# Shaping a nanobody against ribosomal protein uL29

The target, bacterial large ribosomal subunit protein uL29: MKKEEIKELSIQELTAQIEAAEKAYRELKVAHAISPVDNPAKITKDRREIARLKTVLRQKEIAAAKEAASEVK

The starting binder, a 125-residue nanobody: EVQLVESGGGLVQPGGSLRLSCAASGFSIRYFLMAWFRQAPGKEREGVSGILALIDTTYYADSVKGRFTISSDNAKNTVYLQMNSLRPEDTAVYYCARILGGDPSALDPDDADYWGKGTLVTVSS

The predicted pose of the binder on its target:
């Protein structure tokens, strides 16, 4: 299942791929505004895929913070 | 463990075509920038093409644009490079790599965290 595959990614892997995807997404938006080569659904789809990665990254960051706090106790 | 295994190299005449495959294991290619690099004898390894499957984005070196096409099959966890209109200058060992970080358009070999063994492509009459 695709969502489960995302959860297997490390914080470092997610951070790096979000940065790469966001750069590509910004370039796509500029190209589309000047000379549309794709439909508006692709813009929305790509934004949602990046948001999905960000949600999983945030979940992992929260989990890591909780685990670190437990070990200090 | 992460593994990348290239295949499809060989000897081809100028103007010919080859299709390279990179079978990945240990991770899902959907969430990573995957790239092809090549190294000709006596030269440094150079970026050829890349694909970020999550958002269907592809990259190409100027020297191969219009001739090479990168694609992926996420169900098979495999990246492909279709090479058409091959020239003697395309002769090189072609490597599949997983890119972690950096500018995706740069196709910089220093950004790769895993490499395949390479597959030899020879373009000669």
């Amino acid at each position: 299942m695709k969502k489960e595959e995302i959860k297997e990614l490390s914080i470092q892997e997610l951070t790096a791929q979000i940065e790469a995807a966001e750069k590509a997404y910004r370039e796509l938006k500029v190209a589309h505004a000047i000379s549309p080569v794709d439909n508006p659904a692709k813009i929305t789809k790509d934004r949602r895929e990046i948001a999905r990665l960000k949600t999983v990254l945030r979940q992992k960051e929260i989990a890591a913070a909780k685990e670190a706090a437990s070990e200090v106790k | 463990e992460v593994q990348l295994v290239e295949s499809g190299g060989g000897l081809v005449q100028p103007g010919g075509s080859l299709r390279l495959s990179c079978a990945a294991s240990g991770f899902s290619i959907r969430y990573f920038l995957m790239a092809w690099f090549r190294q000709a004898p006596g030269k440094e390894r150079e970026g050829v093409s890349g694909i970020l499957a999550l958002i269907d984005t592809t990259y190409y070196a100027d020297s191969v644009k219009g001739r090479f096409t990168i694609s992926s099959d996420n169900a098979k966890n495999t990246v492909y490079l279709q090479m058409n209109s091959l020239r003697p200058e395309d002769t090189a060992v072609y490597y599949c790599a997983r890119i972690l970080g950096g500018d995706p358009s740069a196709l910089d070999p220093d950004d790769a965290d895993y490499w395949g063994k390479g597959t030899l492509v020879t373009v000669s009459s």

The site is mostly helical. On the target, nonpolar residues such as Ile6, Leu9, Ala20, Ala21 and Leu53 lie among polar ones such as Glu13, Gln17, Lys23, Lys45 and Glu49. The nanobody reaches them with its three binding loops, CDR1, CDR2 and CDR3. Numbering runs sequentially along each chain, without an antibody scheme.

Every structure and outcome here is computed, not measured. Each round mutates the incumbent, the best binder so far, and is judged against it.

## Round 1

Q: Binder Leu54, in CDR2, packs against target Glu49 and Leu53. Is lysine in place of Leu54 predicted to give a stronger binder, a weaker binder or no change?

A: A weaker binder, with no reliable pose. Although Glu49 offers an opposite charge, nonpolar packing beside Leu53 probably matters more.

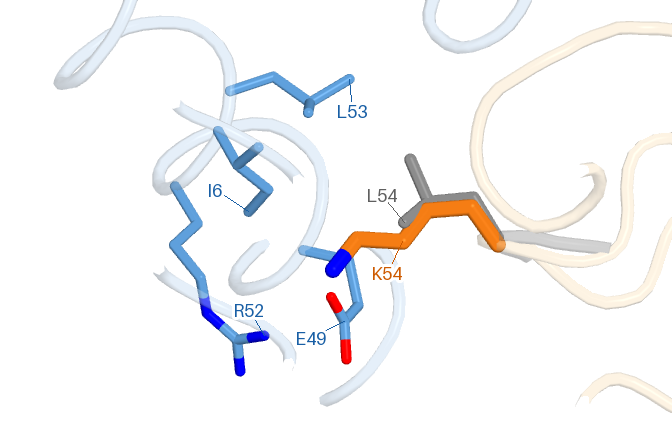
Lysine in place of Leu54, overlaid on the earlier pose near target Glu49, Arg52 and Leu53, with the old side chain gray, the new one orange and target residues blue. The close-ups each come from a single predicted structure, whose polar contacts are dashed; the text counts only contacts that most of the models share.

## Round 2

Q: Binder Ser28 (CDR1) grazes target Glu5, and Leu52 (CDR2) rests on target Ala21. Rate glutamine in place of Ser28 with serine in place of Leu52: helps, hurts or neutral?

A: It hurts predicted binding, and the pose becomes uncertain. Losing leucine's cover over an alanine is a plausible cause, but neither mutation is tested alone.

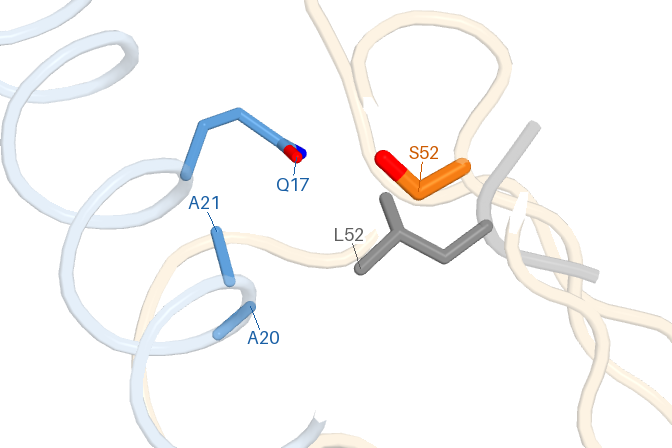
Serine in place of Leu52, with target Gln17, Ala20 and Ala21.

## Round 3

Q: Binder Tyr59, in CDR2, only brushes target Ala24. How does arginine in place of Tyr59 affect the computed favourability of binding?

A: It is about the same, so the incumbent stays. Arg59 forms a salt bridge with target Glu27, but at the interface's edge, water may offset the gain.

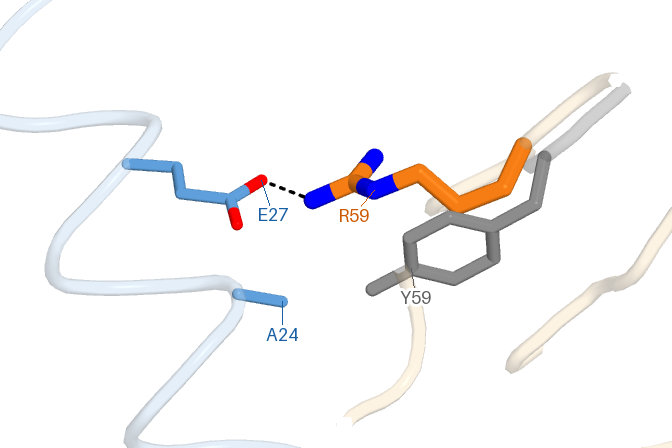
Arginine in place of Tyr59, with target Ala24 and Glu27.

## Round 4

Q: Does asparagine in place of Leu54, the binder's contact with target Glu49 and Leu53, make a better or worse predicted binder?

A: A worse one, without a dependable pose. An uncharged polar residue fares poorly too, suggesting that this position needs nonpolar bulk.

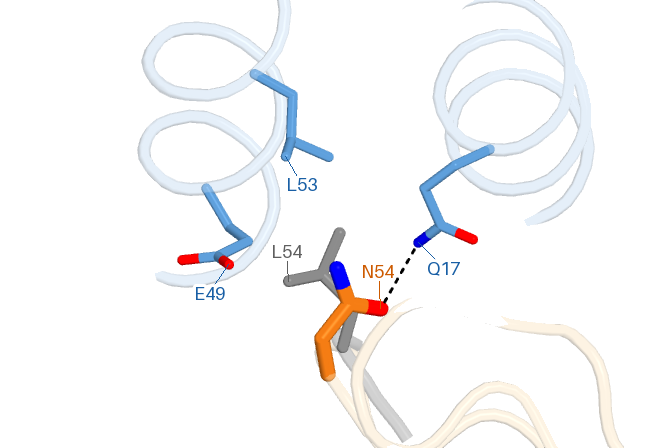
Asparagine in place of Leu54, with target Gln17, Glu49 and Leu53.

## Round 5

Q: Binder Leu33, in CDR1, makes a backbone hydrogen bond to target Gln17. Is modelled binding enhanced by glutamine in place of Leu33?

A: Yes, enhanced, and Gln33 enters the incumbent. The backbone bond persists, while binder Leu52 shifts from target Ala21 to Ala20. Glutamine may suit its polar neighbour better, though the contacts do not clearly explain the gain.

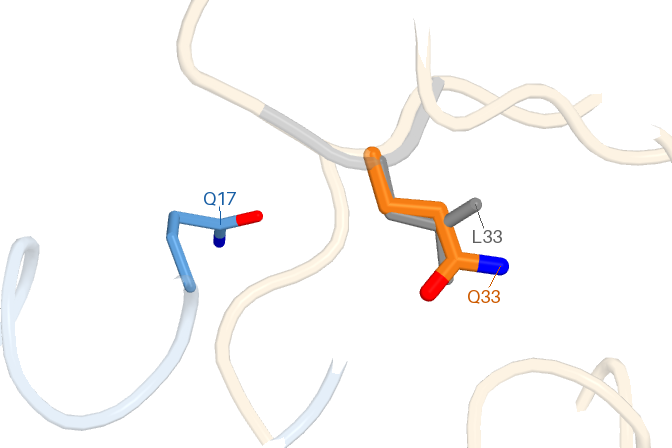
Glutamine in place of Leu33, with target Gln17.

## Round 6

Q: Binder Ile55, in CDR2, packs against target Ala21 and Asp46 and makes a backbone hydrogen bond to target Lys42. Is arginine in place of Ile55 tolerated without loss of predicted affinity?

A: Yes, with little change, so Ile55 stays. The binder adopts a different pose, where Arg55 lies against target Glu27 in a salt bridge. The tie therefore says little about arginine's fit in the original site.

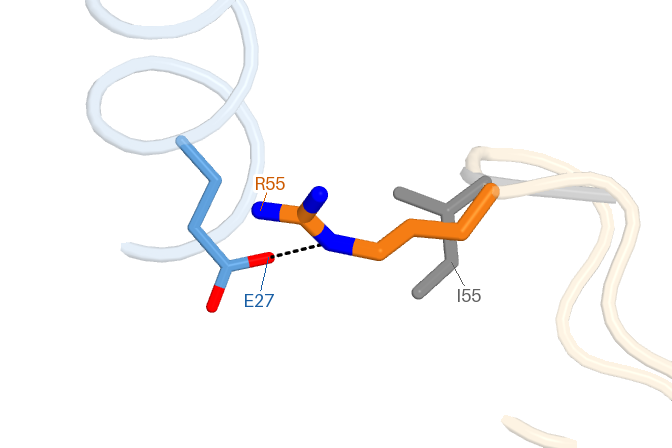
Arginine in place of Ile55 near target Glu27, with the old binder laid onto the new pose.

## Round 7

Q: Binder Arg30 (CDR1) forms a salt bridge with target Glu49 but lies near the like charge of target Arg52. Binder Thr57 (CDR2) skims target Ala24 and Lys42. Is predicted binding stronger, weaker or unchanged with lysine in place of Arg30 and valine in place of Thr57?

A: Essentially unchanged, and neither is kept. Lys30 hardly reaches Glu49, while Val57 packs against Ala24. Binder Ile55 adds contact with target Ala24 and Tyr25, and binder Asp103 with target Lys23. Extra packing may balance the lost bridge.

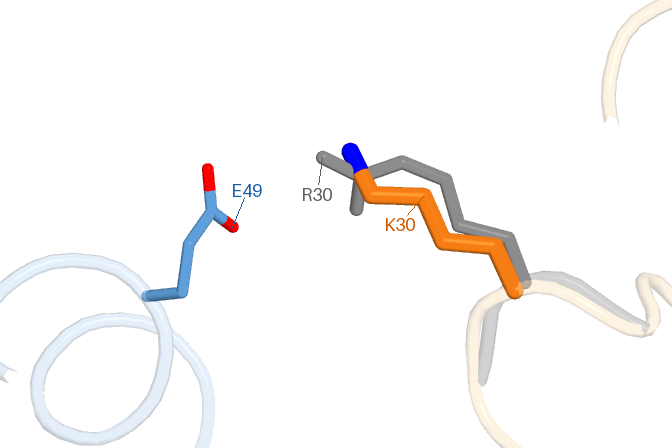
Lysine in place of Arg30, with target Glu49.

## Round 8

Q: Binder Leu52 now rests on target Ala20, while Ile99 (CDR3) has no consistent target contact. Does glycine in place of Leu52 with phenylalanine in place of Ile99 help, hurt or do neither?

A: It hurts predicted binding badly, and no convincing pose emerges. Glycine removes a packing side chain and may loosen CDR2, but the bulky phenylalanine could share the blame.

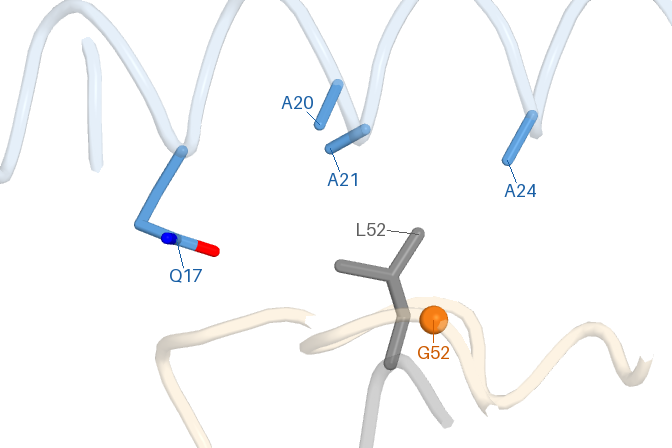
Glycine in place of Leu52, with target Gln17, Ala20, Ala21 and Ala24.

## Round 9

Q: Binder Tyr59 lightly touches target Ala24 and Glu27. What does glutamate in place of Tyr59 do to the computed favourability of binding?

A: It goes down, and the pose is unreliable. Repulsion from Glu27 is a likely reason, consistent with arginine being tolerated here.

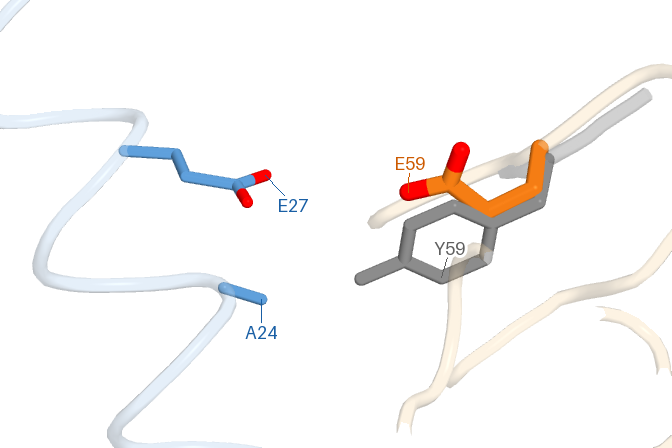
Glutamate in place of Tyr59, with target Ala24 and Glu27.

## Round 10

Q: Binder Leu100, in CDR3, lies against target Gln12, Glu13 and Ala16. Would you expect a better or worse binder with phenylalanine in place of Leu100?

A: A worse one is predicted, with no settled pose. Both residues are hydrophobic, so shape may be the issue: a rigid ring could fit this helix surface poorly.

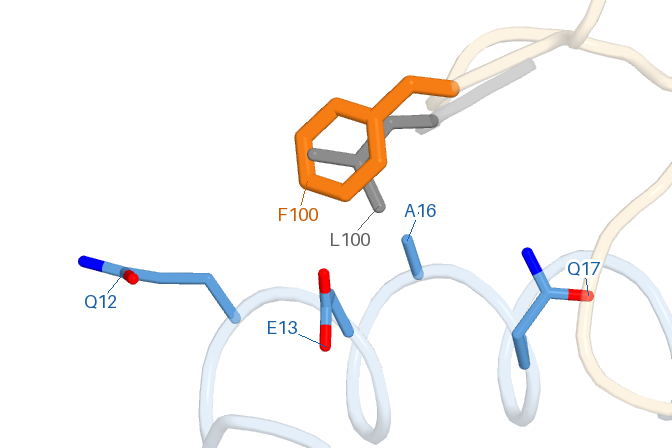
Phenylalanine in place of Leu100, with target Gln12, Glu13 and Ala16.

## Round 11

Q: Binder Ile99 lacks a lasting contact, while Leu100 covers target Gln12, Glu13 and Ala16. Is modelled binding enhanced by asparagine in place of Ile99 with histidine in place of Leu100?

A: No, diminished, and the pose is doubtful. Another ring at position 100 may fit poorly, or asparagine may unsettle the loop; the two cannot be separated.

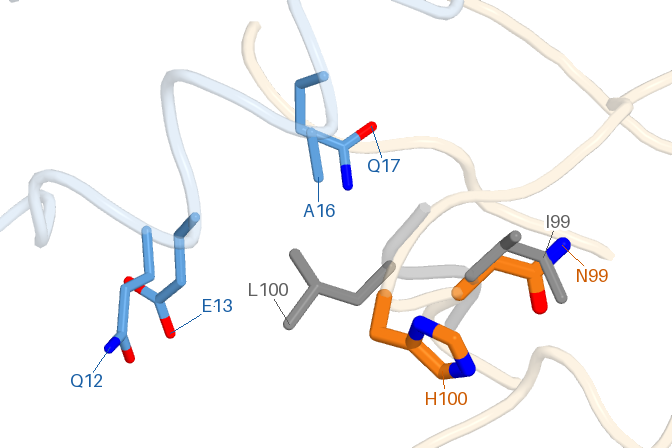
Asparagine in place of Ile99 and histidine in place of Leu100, with target Gln12, Glu13, Ala16 and Gln17.

## Round 12

Q: Binder Gly102, in CDR3, just reaches target Lys23. Is proline in place of Gly102 tolerated without loss of predicted affinity?

A: Yes, and predicted affinity even improves, so Pro102 is carried forward. It packs against target Glu19. Binder Asp103 gains packing with target Lys23, while Leu100 leaves target Gln12. Proline probably stiffens the loop as well as adding contact surface.

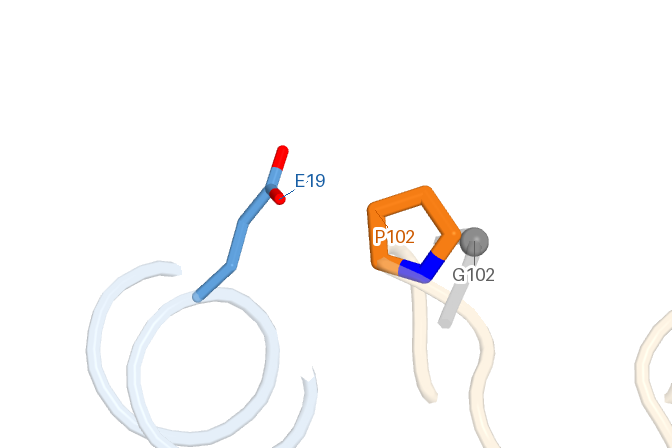
Proline in place of Gly102, with target Glu19.

## Round 13

Q: Binder Leu54 still sits against target Glu49 and Leu53. Sort phenylalanine in place of Leu54: stronger predicted binder, weaker or no change?

A: Stronger, and Phe54 joins the incumbent. The ring keeps those contacts and also reaches target Ala21, apparently filling more of the space between the helices.

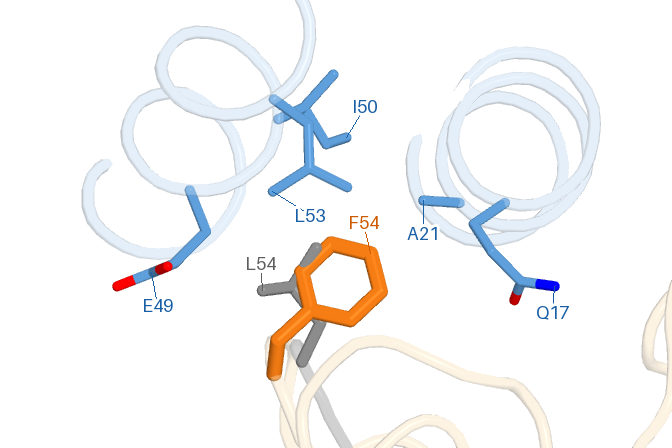
Phenylalanine in place of Leu54, with target Ala21, Glu49 and Leu53.

## Round 14

Q: Binder Arg30 pairs with target Glu49, and Leu100 packs against target Glu13 and Ala16. Rate lysine in place of Arg30 with methionine in place of Leu100: helps, hurts or neutral?

A: It helps predicted binding, and both are kept. Lys30 makes no stable contact, while Met100 retains leucine's partners. Binder Gln33 gains a further hydrogen bond to target Gln17 and packs against target Ala20. Flexible methionine may let the loops settle closer, but neither mutation can be credited alone.

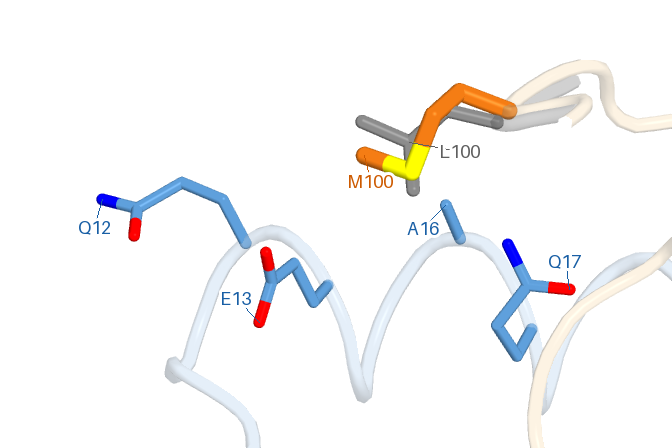
Methionine in place of Leu100, with target Glu13, Ala16 and Gln17.

## Round 15

Q: Binder Tyr31 (CDR1) covers target Ile6, Leu9 and Leu53, while Ser105 (CDR3) has no persistent contact. How is the computed favourability of binding affected by glutamine in place of Tyr31 with arginine in place of Ser105?

A: It falls steeply. Gln31 touches target Met1 and Leu9 and hydrogen-bonds to the backbone of target Glu5, while Arg105 forms a salt bridge with target Glu27. Binder Phe54 and Ile55 pick up contacts, but Gln33 loses a hydrogen bond to target Gln17. The new contacts may not repay the loss of an aromatic cover, though either mutation could be responsible.

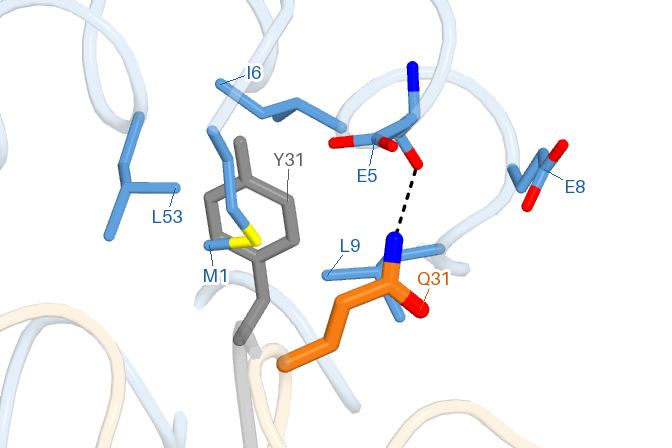
Glutamine in place of Tyr31, with target Met1, Glu5, Ile6, Leu9 and Leu53.

## Round 16

Q: Binder Arg98, in CDR3, forms a salt bridge with target Glu13. Does leucine in place of Arg98 make a better or worse predicted binder?

A: A much worse one, with no trustworthy pose. Leucine cannot pair with Glu13, so this bridge appears to be an anchor.

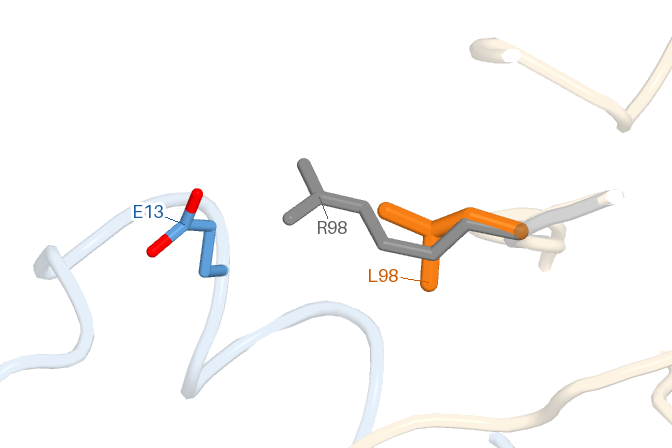
Leucine in place of Arg98, overlaid on the earlier pose beside target Glu13.

## Round 17

Q: Binder Phe32, in CDR1, packs against target Leu9, Glu13 and Gln17. Is modelled binding enhanced by aspartate in place of Phe32?

A: No, it is greatly diminished, and the pose is unresolved. Losing the ring probably removes central packing, and a negative charge near Glu13 may add to the cost.

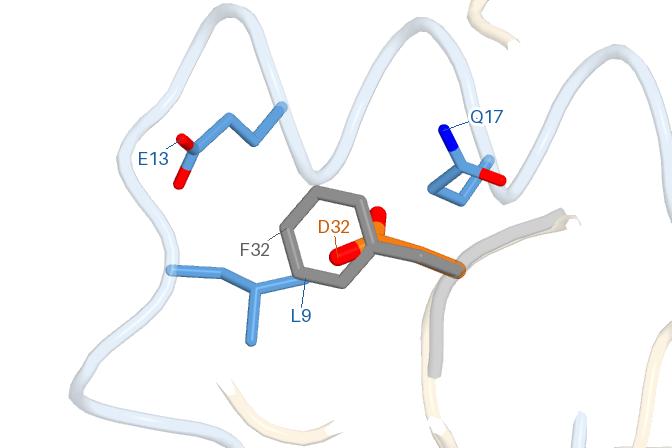
Aspartate in place of Phe32, overlaid on the earlier pose beside target Leu9, Glu13 and Gln17.

## Round 18

Q: Is lysine in place of Phe32, at that same contact with target Leu9, Glu13 and Gln17, tolerated without loss of predicted affinity?

A: No, the predicted loss is large, with no credible pose. Both charges fare badly, which points to the missing ring as the main cause.

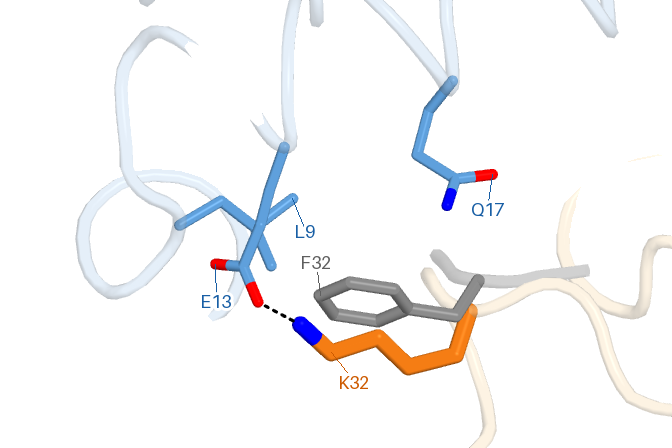
Lysine in place of Phe32, with target Leu9, Glu13 and Gln17.

## Round 19

Q: Binder Phe54 spans target Ala21, Glu49 and Leu53. Is proline in place of Phe54 predicted to bind more strongly, more weakly or the same?

A: More weakly. Pro54 only grazes Glu49 and Leu53. Binder Lys30 and Tyr31 gain polar contacts with target Glu5, and Leu52 touches target Ala21, but binder Asp56 loses its salt bridge to target Lys45. Proline is probably too small for the gap and may distort CDR2.

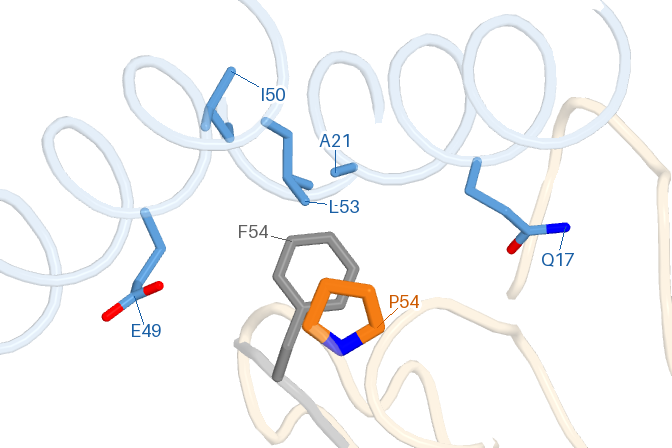
Proline in place of Phe54, with target Ala21, Glu49 and Leu53.

## The resulting design

The best design is the incumbent from round 14, carrying Lys30, Gln33, Phe54, Met100 and Pro102. It is predicted to bind far better than the start, with moderate confidence in the modelled interface.

Its sequence: EVQLVESGGGLVQPGGSLRLSCAASGFSIKYFQMAWFRQAPGKEREGVSGILAFIDTTYYADSVKGRFTISSDNAKNTVYLQMNSLRPEDTAVYYCARIMGPDPSALDPDDADYWGKGTLVTVSS

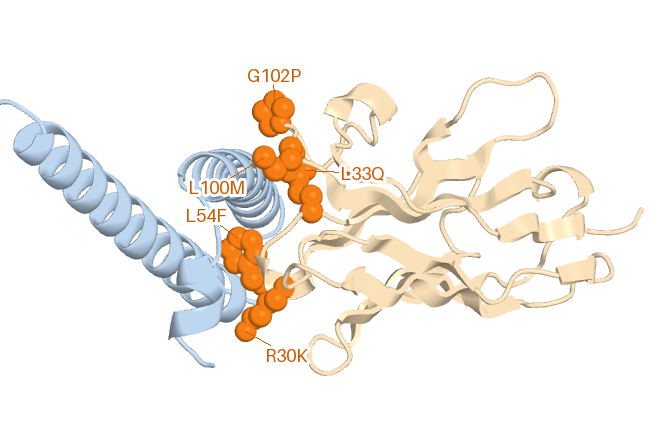
The final complex, with the target pale blue, the binder pale orange and side chains that differ from the start as orange spheres.

## What this target wants

The predictions favor large nonpolar side chains at the centre: binder Phe32 against target Leu9, Glu13 and Gln17, and Phe54 across target Ala21, Glu49 and Leu53. Binder Tyr31 and Leu52 also look worth keeping, though they are changed only alongside other mutations.

Among polar contacts, the predictions favor binder Arg98 paired with target Glu13 and Gln33 beside target Gln17. Binder Ile55 and Asp56 hold the side of the site near target Lys42 and Lys45. In CDR3, leucine or methionine suits position 100, and proline suits 102, where it leads into Asp103 and Pro104 against target Lys23.

The predictions argue against a charge at binder position 32, polar or small residues at 54, a ring at 100, losing Arg98, and glutamate at 59. New salt bridges to target Glu27 bring no predicted gain in any design that makes them.